The target was a head-tail adaptor protein from Alphaproteobacteria. Its binding site lay across several β-strands and their adjoining loops, where nonpolar side chains mixed with threonines and charged residues.

Target sequence: MLNIGKLDRRITIERETEIVKPSGSVVKVWTPLATVWAEVLQQTASEFFTGYGEAETSTVIFRVRYRPGITTADRVSFNGTAYGIKEIKELGRRDALELRGEALKK

The starting design was a 74-residue minibinder: GSEEEEFRRLAKETYRILRRALREIAEEEEEEDEEELRRRIREALAETIAGYAGFEDAPEDYDIEEIEREVESE

Computed backbone of the complex, before any changes:
Amino acid sequence: MLNIGKLDRRITIERETEIVKPSGSVVKVWTPLATVWAEVLQQTASEFFTGYGEAETSTVIFRVRYRPGITTADRVSFNGTAYGIKEIKELGRRDALELRGEALKK
Amino acid sequence: GSEEEEFRRLAKETYRILRRALREIAEEEEEEDEEELRRRIREALAETIAGYAGFEDAPEDYDIEEIEREVESE
């Protein structure tokens, strides 16, 4: 299922940490959760239709070894760009994960 | 192993991120108590490290004060 020899890119999984201010309000800060090897697969088909009122996006699939605990609230940092994790697909029985990421503009 | 070293490196990086954010908050709210600032950083780091528990080879016990000392001695 997963080709280990193709895990040749380094990515960082990030998660928001909540900080409660003395005033009682909450600030969220992205912090690193894990750095893992990944296969990176670009998807660019949606570029032809960005004019339908949707913001321009870049979609990337990150294939990694299976790890419990990654959620769609997490994001991937790769090559200086953050990707919101929109879908997590388990490959096989705990063999691998595919993380579908969309680049975050802000 | 090297994965333990990576988790330790991530914990130090997390400390630096939290320190920056909490200093900005303290400055905005005109708080100058460095001991309170460091306590808040340690608390936030402890909560973040608790999230590591789902990852293989994550260390089970972190010495938060050691991480703080290493970062603050840079």
């Amino acid at each position: 299922m997963l080709n280990i020899g193709k895990l040749d890119r380094r990515i960082t999984i990030e998660r928001e940490t909540e900080i409660v201010k003395p005033s009682g309000s909450v600030v969220k800060v992205w912090t690193p959760l894990a750095t893992v090897w990944a296969e990176v697969l670009q998807q660019t088909a949606s570029e032809f239709f960005t004019g339908y009122g949707e913001a321009e996006t870049s979609t990337v699939i990150f294939r990694v070894r299976y790890r419990p605990g990654i959620t769609t609230a997490d994001r991937v940092s790769f090559n200086g760009t953050a990707y919101g994790i929109k879908e997590i697909k388990e490959l096989g029985r705990r063999d691998a994960l595919e993380l579908r990421g969309e680049a975050l503009k802000k | 192993g090297s994965e333990e070293e990576e988790f330790r490196r991530l914990a130090k990086e997390t400390y630096r991120i939290l320190r920056r954010a909490l200093r900005e908050i303290a400055e905005e709210e005109e708080e100058e108590d460095e001991e309170e600032l460091r306590r808040r950083i340690r608390e936030a780091l402890a909560e973040t490290i608790a999230g590591y528990a789902g990852f293989e080879d994550a260390p089970e016990d972190y010495d938060i004060e050691e991480i703080e000392r290493e970062v603050e001695s840079e």

The binder's first helix ran past the target's Pro32, Thr31 and Ile19 toward Lys21 and Pro22, while its second helix met the target's Thr17, Leu33 and Arg67. Each round applied replacements to the parent sequence, the best design so far, and was judged against it. All structures and outcomes here were computed rather than measured, and real binding may differ.

## Round 1

Leu10Tyr + Ile25Val + Glu31Tyr was predicted to be strongly deleterious and was discarded. In the first helix, Leu10 had rested on the target's Pro32 and Ala34. Tyrosine gave up Ala34, reaching Leu33 and hydrogen-bonding to the Pro32 backbone. The shorter Val25 lost the target's Val27, while Tyr31 kept Pro22. Other binder residues slipped off the target's Thr31, Pro32 and Leu33, suggesting a disturbed fit.

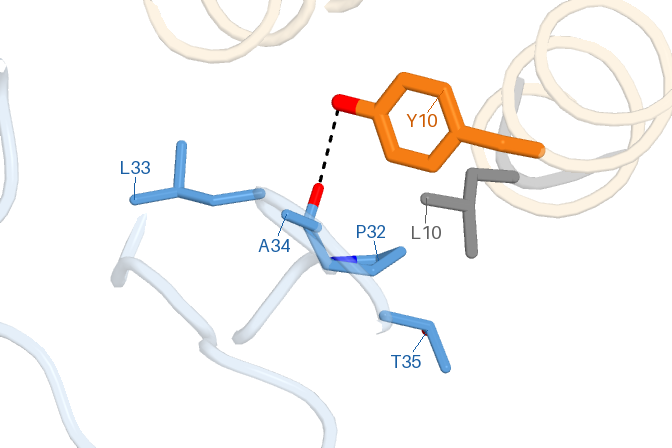
Leu10Tyr near the target's Pro32, Leu33 and Ala34, with the old side chain gray, the new one orange and target residues blue. The close-ups each come from a single predicted structure, whose polar contacts are dashed; the text goes by what most predictions agree on, which may be fewer bonds.

## Round 2

Glu28Met + Glu31Val + Glu47Asp was predicted to be neutral, and the parent sequence stayed. Glu28 and Glu47 had only grazed the target, and their replacements found no stable partner. In the binder's loop, Val31 lay against the target's Pro22 as glutamate had, so that contact apparently needed no charge.

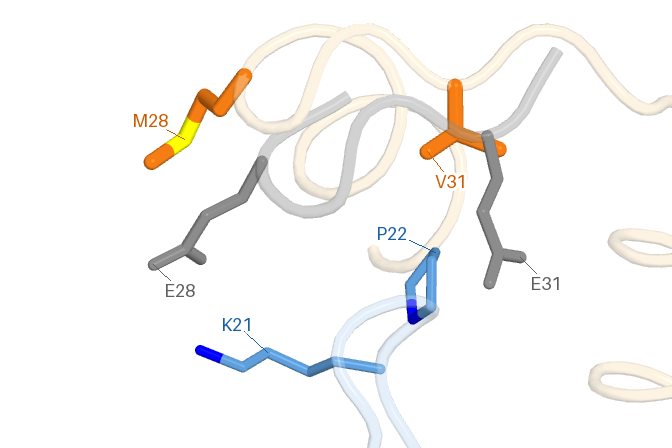
Glu31Val and Glu28Met beside the target's Lys21 and Pro22.

## Round 3

Thr14Ser + Thr48Ala came out ahead in the prediction and was carried forward. Ser14 kept its predecessor's contact with the target's Thr31. In the second helix, Ala48 exchanged a hydrogen bond to the target's Thr17 for simple packing. The binder's Leu18 gained the target's Val29 and Thr31, so the smaller pair may have let the helices settle closer.

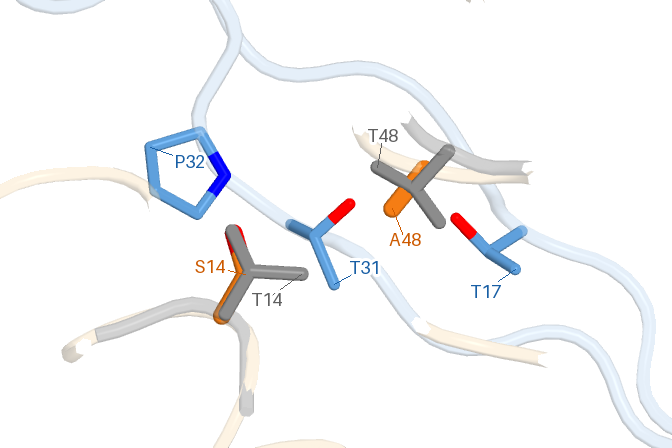
Thr48Ala and Thr14Ser with the target's Thr17, Thr31 and Pro32.

## Round 4

Leu10Gln + Ile17Asn + Asp57Tyr was expected to reduce affinity sharply and was rejected. Gln10 and Asn17 formed hydrogen bonds to the target's backbone at Leu33 and Trp30, but surrendered packing on Ala34 and Thr31. Tyr57, in the loop after the second helix, lost aspartate's salt bridge to the target's Arg67. Polar groups must shed water to bind, which may have left the new bonds poor compensation.

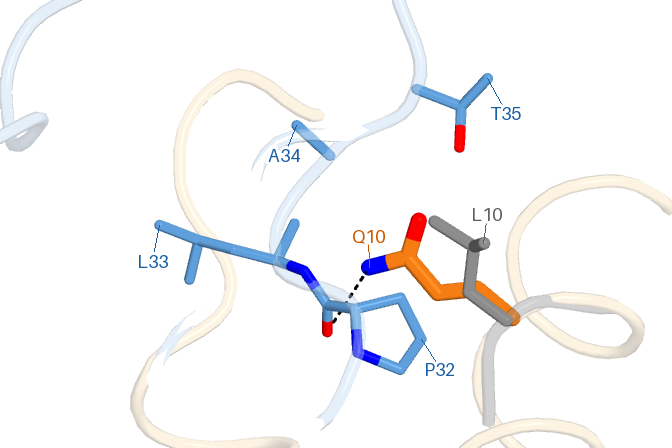
Leu10Gln beside the target's Pro32, Leu33 and Ala34.

## Round 5

Glu6Ala + Arg9Lys + Asp57Ala was predicted to be harmless but brought no gain, so it was not kept. Salt bridges to the target's Arg10 and Arg67 disappeared, as did hydrogen bonds to its Thr35. These peripheral links were perhaps worth little, although new contacts between the binder's Glu47 and the target's Glu18 could have offset their loss.

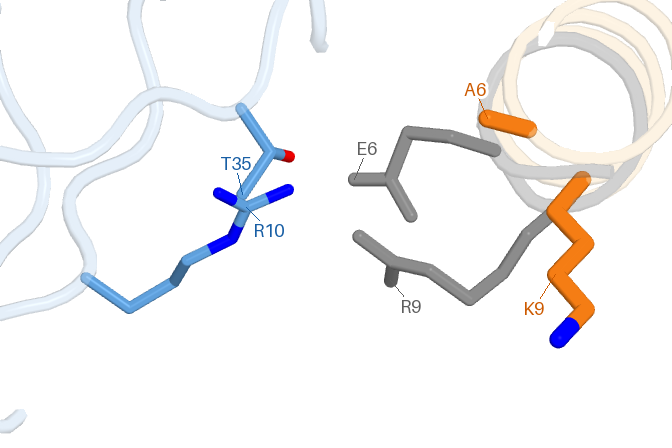
Glu6Ala and Arg9Lys with the target's Arg10 and Thr35.

## Round 6

With Ile17Tyr + Glu31Tyr + Ala48Arg, predicted affinity was far lower, and the parent sequence stood. No reliable binding arrangement emerged, so new contacts could not be read. Ile17 and Ala48 had faced the target's Thr31 and Thr17, and crowding by their larger successors was one possible cause.

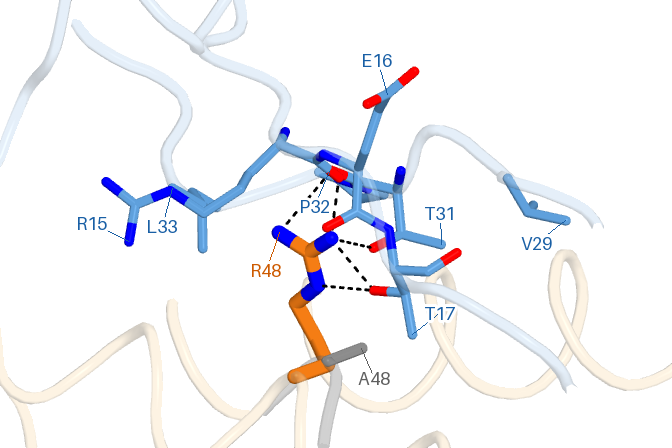
Ala48Arg near the target's Arg15, Thr17 and Thr31.

## Round 7

Ile17Pro + Gly51Asn + Asp57Phe fell far behind in the prediction and was dropped. Pro17 only brushed the target's Val29 and Trp30, whereas isoleucine had packed against Thr31. Proline also lacks the amide hydrogen that sustains a helix, so it may have distorted the binder. Asn51 added only glancing contacts, and Phe57 forfeited the salt bridge to the target's Arg67.

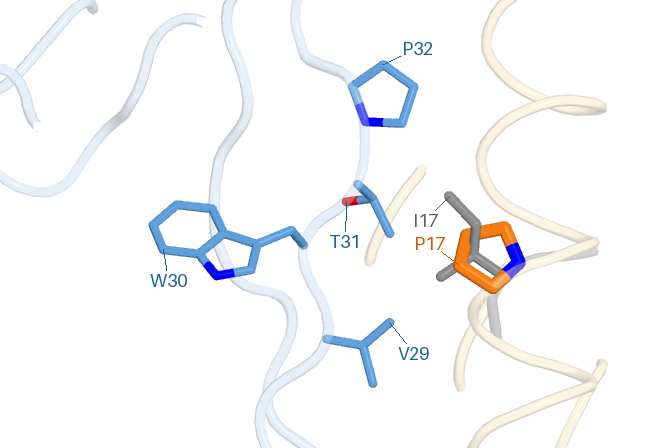
Ile17Pro beside the target's Val29, Trp30, Thr31 and Pro32.

## Round 8

Leu10Phe + Phe55Val was predicted to be harmful and was set aside. Phe10 held the target's Pro32 but not Ala34. At the end of the second helix, Phe55 had covered the target's Leu33, Ala34 and Arg67, whereas valine reached only Leu33 and Gly69. Its short, branched side chain may have underfilled that patch.

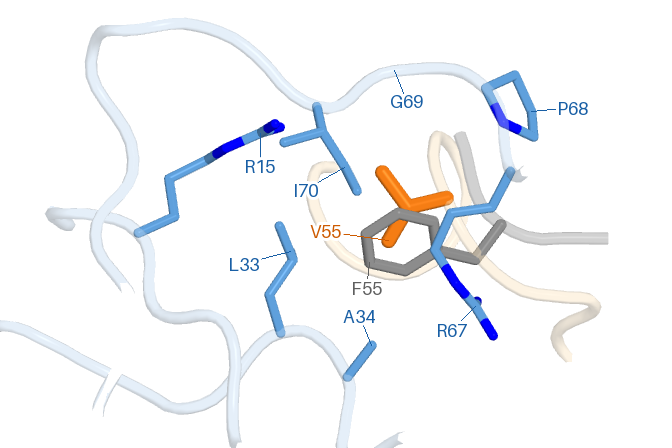
Phe55Val with the target's Leu33, Ala34, Arg67 and Gly69.

## Round 9

Glu47Arg + Tyr52Met + Gly54Glu was expected to enhance affinity and joined the parent sequence. Arg47 traded packing on the target's Thr17 for a hydrogen bond to the Glu18 backbone. Flexible Met52 stayed on the target's Leu33, without tyrosine's bond to the Pro32 backbone, and Glu54 came within reach of Arg15. Better charge matching or helix stability could have contributed, but the contacts did not single out a cause.

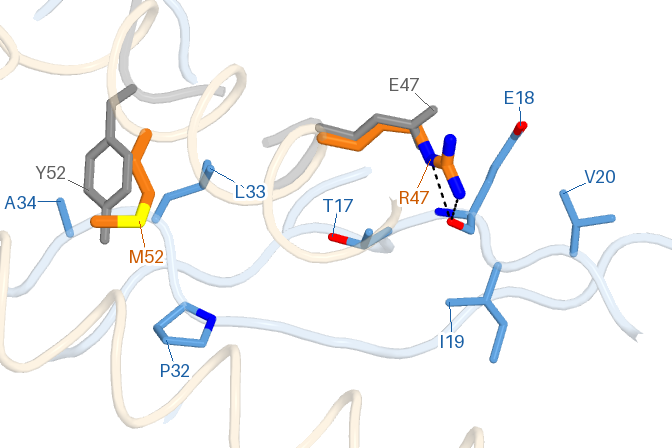
Tyr52Met and Glu47Arg near the target's Thr17, Glu18, Pro32 and Leu33.

## Round 10

Leu10Arg + Arg40Val + Phe55Glu was predicted to be deleterious and was not adopted. Arg10 preserved leucine's contacts and bonded to the target's Leu33 backbone, while Val40 stayed on its Pro22. Glu55 formed a salt bridge with the target's Arg67 but abandoned Ala34 and Ile70. Charge seemed a poor substitute for nonpolar coverage there.

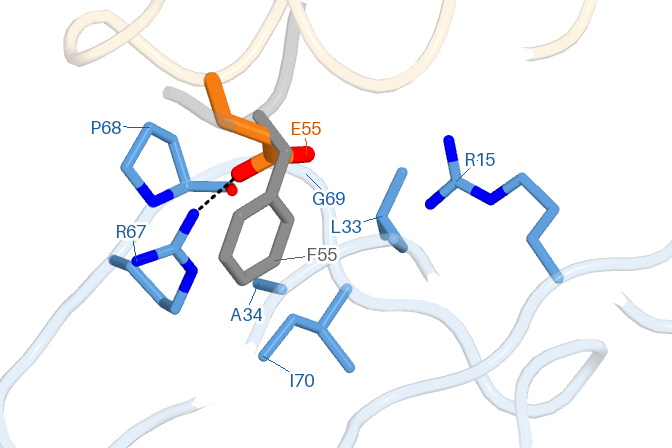
Phe55Glu among the target's Leu33, Ala34, Arg67 and Ile70.

## Round 11

Ile17Met + Leu18Ile + Ala44Phe came out behind in the prediction, leaving the parent sequence in place. Met17 gained packing on the target's Thr31 and Pro32, and Phe44 on its Thr17 and Ile19. However, Ile18 lost the target's Thr17 and Val29, and the binder's Glu29 let go of Lys21. The added bulk may have displaced neighboring contacts.

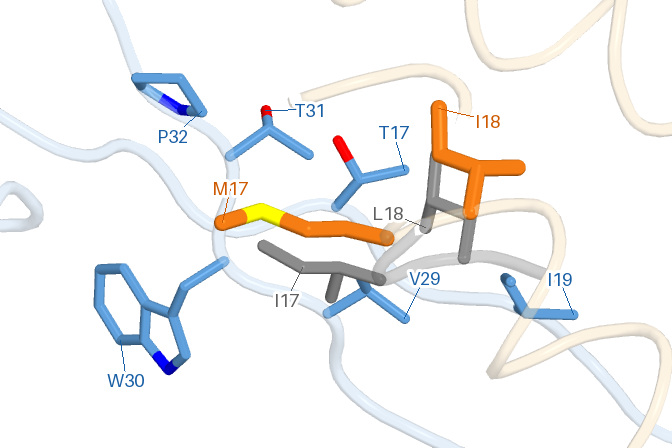
Ile17Met and Leu18Ile with the target's Thr17, Val29, Thr31 and Pro32.

## Round 12

Predicted affinity was lower for Glu29Gln + Ala48Glu, which was discarded. At the end of the first helix, Glu29 had paired with the target's Lys21 and hydrogen-bonded to Ser23; glutamine merely leaned on Pro22. Glu48 bonded to the target's Thr17 and Thr31, but the binder's Ser14 and Leu18 lost Thr31, as though the longer side chain had pushed them aside.

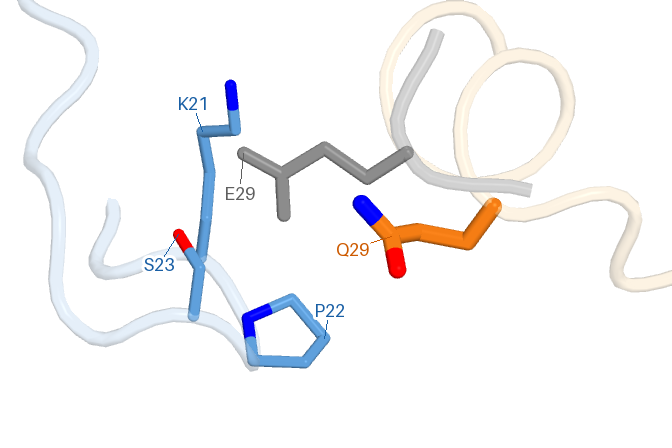
Glu29Gln beside the target's Lys21, Pro22 and Ser23.

## Round 13

Glu13Arg + Leu22Phe + Glu56Leu was predicted to be very harmful and was rejected. Glu13 and Leu22 had rested on the target's Pro32 and Ile19, and Glu56 had paired with its Arg67. The variant could not be docked with any certainty, so the contacts could not distinguish altered charge from excess bulk as the cause.

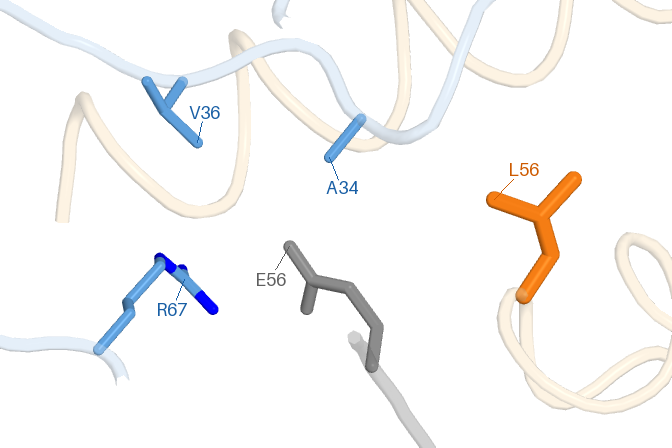
Glu56Leu, overlaid on the parent sequence's pose, near the target's Ala34, Val36 and Arg67.

## Round 14

Leu10Asn + Glu29Ser left predicted affinity about the same and was not retained. Asn10 kept the target's Pro32 and exchanged Ala34 for a hydrogen bond to Thr35. Ser29 lost glutamate's links to the target's Lys21 and Ser23. Those links therefore looked dispensable, pointing more toward Ala48Glu as the difficulty in round 12.

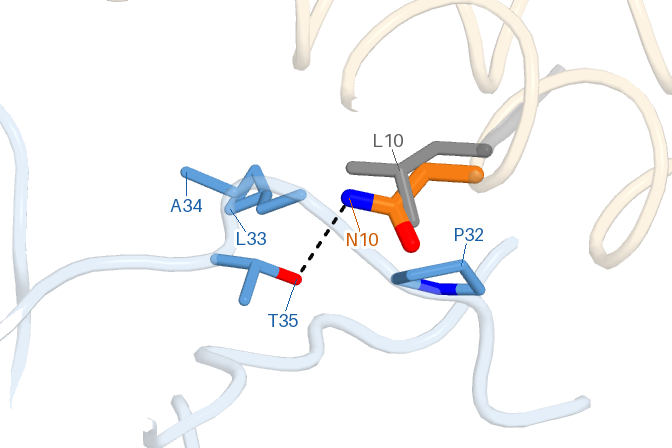
Leu10Asn with the target's Pro32, Ala34 and Thr35.

## Round 15

Glu29Trp + Ala44Arg + Gly51Met was expected to reduce affinity greatly and was dropped. No dependable complex was modelled. Ala44 and Gly51 had sat just clear of the target's strands, so long side chains there may have obstructed the second helix. Tryptophan beside the target's Lys21 and Ser23 could equally have interfered.

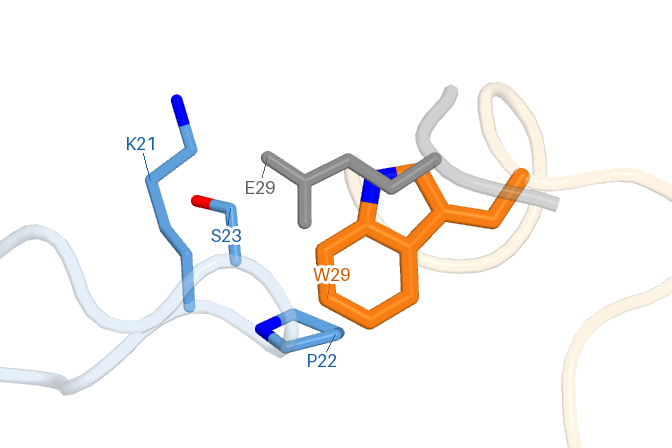
Glu29Trp, superimposed on the parent sequence's pose, beside the target's Lys21, Pro22 and Ser23.

## Round 16

Arg40Leu + Phe55Leu + Asp57Gln was predicted to be beneficial and became the parent sequence. Leu40 extended arginine's contact with the target's Pro22 to Val20. Leu55 kept the target's Leu33, Arg67 and Ile70, added Ile13 and Gly69, and hydrogen-bonded to Arg67 through its own backbone. Gln57 took over the target's Ala34 and also bonded to Arg67, where aspartate had by then lost its hold. Broader packing at both ends of the helix probably helped.

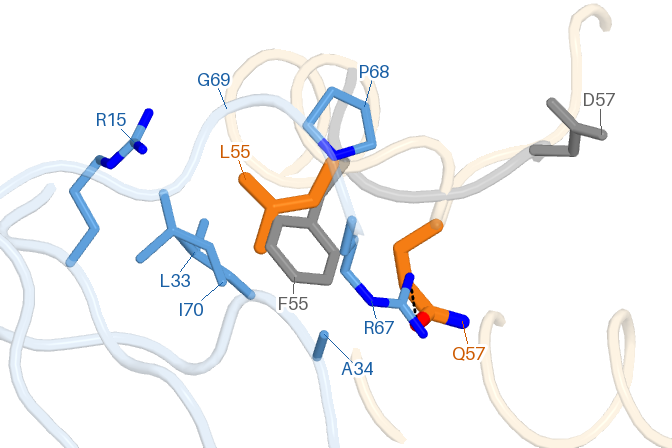
Phe55Leu and Asp57Gln with the target's Leu33, Ala34, Arg67 and Ile70.

## Round 17

Glu13Leu + Glu36Asp was predicted to be neutral, so the parent sequence was unchanged. Leu13 lay on the target's Pro32 just as glutamate had, suggesting that either carbon chain sufficed. Neither residue at position 36 engaged the target steadily.

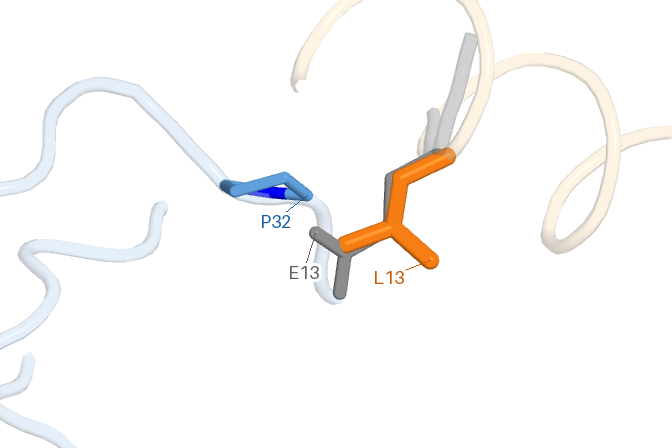
Glu13Leu against the target's Pro32.

## Round 18

Leu10Glu + Ile25Leu came out behind in the prediction and was not kept. Glu10 traded the target's Ala34 for hydrogen bonds to Thr35. Leu25 added the target's Val27, but the binder's Glu29 and Glu31 lost Ser23 and Pro22. Asparagine had made a similar trade at position 10 harmlessly, so the contacts left this result partly unexplained.

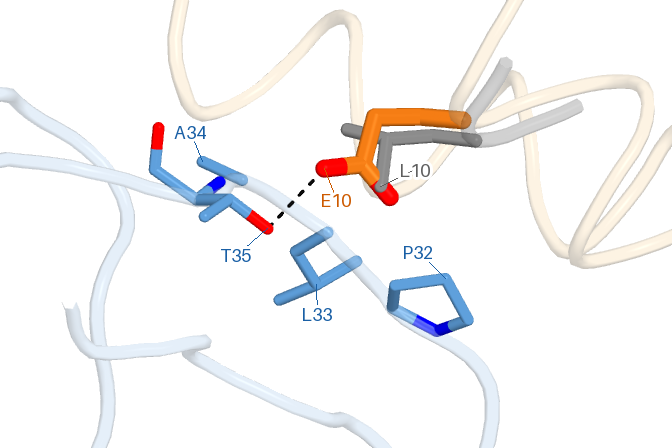
Leu10Glu beside the target's Pro32, Ala34 and Thr35.

## Round 19

Glu54Gly + Leu55Phe, which restored the starting residues, was predicted to be harmful and was rejected. Glycine removed the salt bridge that Glu54 now made with the target's Arg15. Phe55 kept leucine's contacts and regained the target's Ala34, but Gln57 lost that residue and Glu56 lost Pro68. The ring may have crowded the binder's loop, or glycine may have loosened the helix.

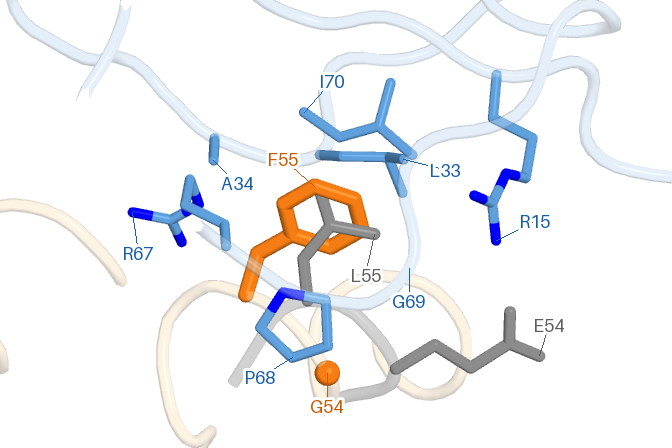
Leu55Phe and Glu54Gly with the target's Arg15, Ala34, Arg67 and Pro68.

## What the target wanted

The best design came from round 16 and carried Thr14Ser + Arg40Leu + Glu47Arg + Thr48Ala + Tyr52Met + Gly54Glu + Phe55Leu + Asp57Gln. It came out far ahead of the start in the prediction, with a confidently modelled interface.

Final sequence: GSEEEEFRRLAKESYRILRRALREIAEEEEEEDEEELRRLIREALARAIAGMAELEQAPEDYDIEEIEREVESE

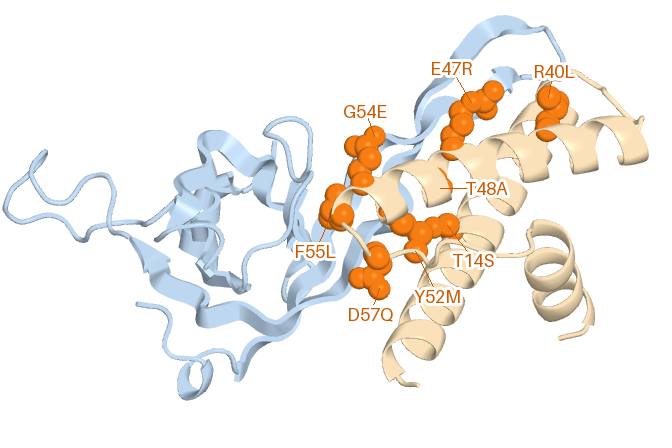
The final complex, with the target pale blue, the binder pale orange and side chains that differed from the start as orange spheres.

Because replacements always came in groups, preferences at single positions remained inferences. The predictions favored small residues facing the target's strands: Ser14 against Thr31 and Ala48 against Thr17. Around them, they favored medium nonpolar side chains, with Leu10 on the target's Pro32 and Ala34, Leu18 and Leu22 on its Ile19, Leu40 on its Val20 and Pro22, and Met52 on its Leu33. Leu55 covered the target's patch formed by Ile13, Leu33, Arg67, Gly69 and Ile70.

At the rim, the predictions favored polar partners, with Glu54 for the target's Arg15 and Gln57 for its Arg67. The binder's positions 6, 9, 13, 29 and 31 tolerated at least some change.

The predictions disfavored designs that enlarged the binder's Ala44, Ala48 or Gly51, replaced Ile17, put aromatic or charged residues at position 10, or used valine or glutamate at 55. Overall, they favored a close, uncrowded fit over extra hydrogen bonds gained at the expense of packing.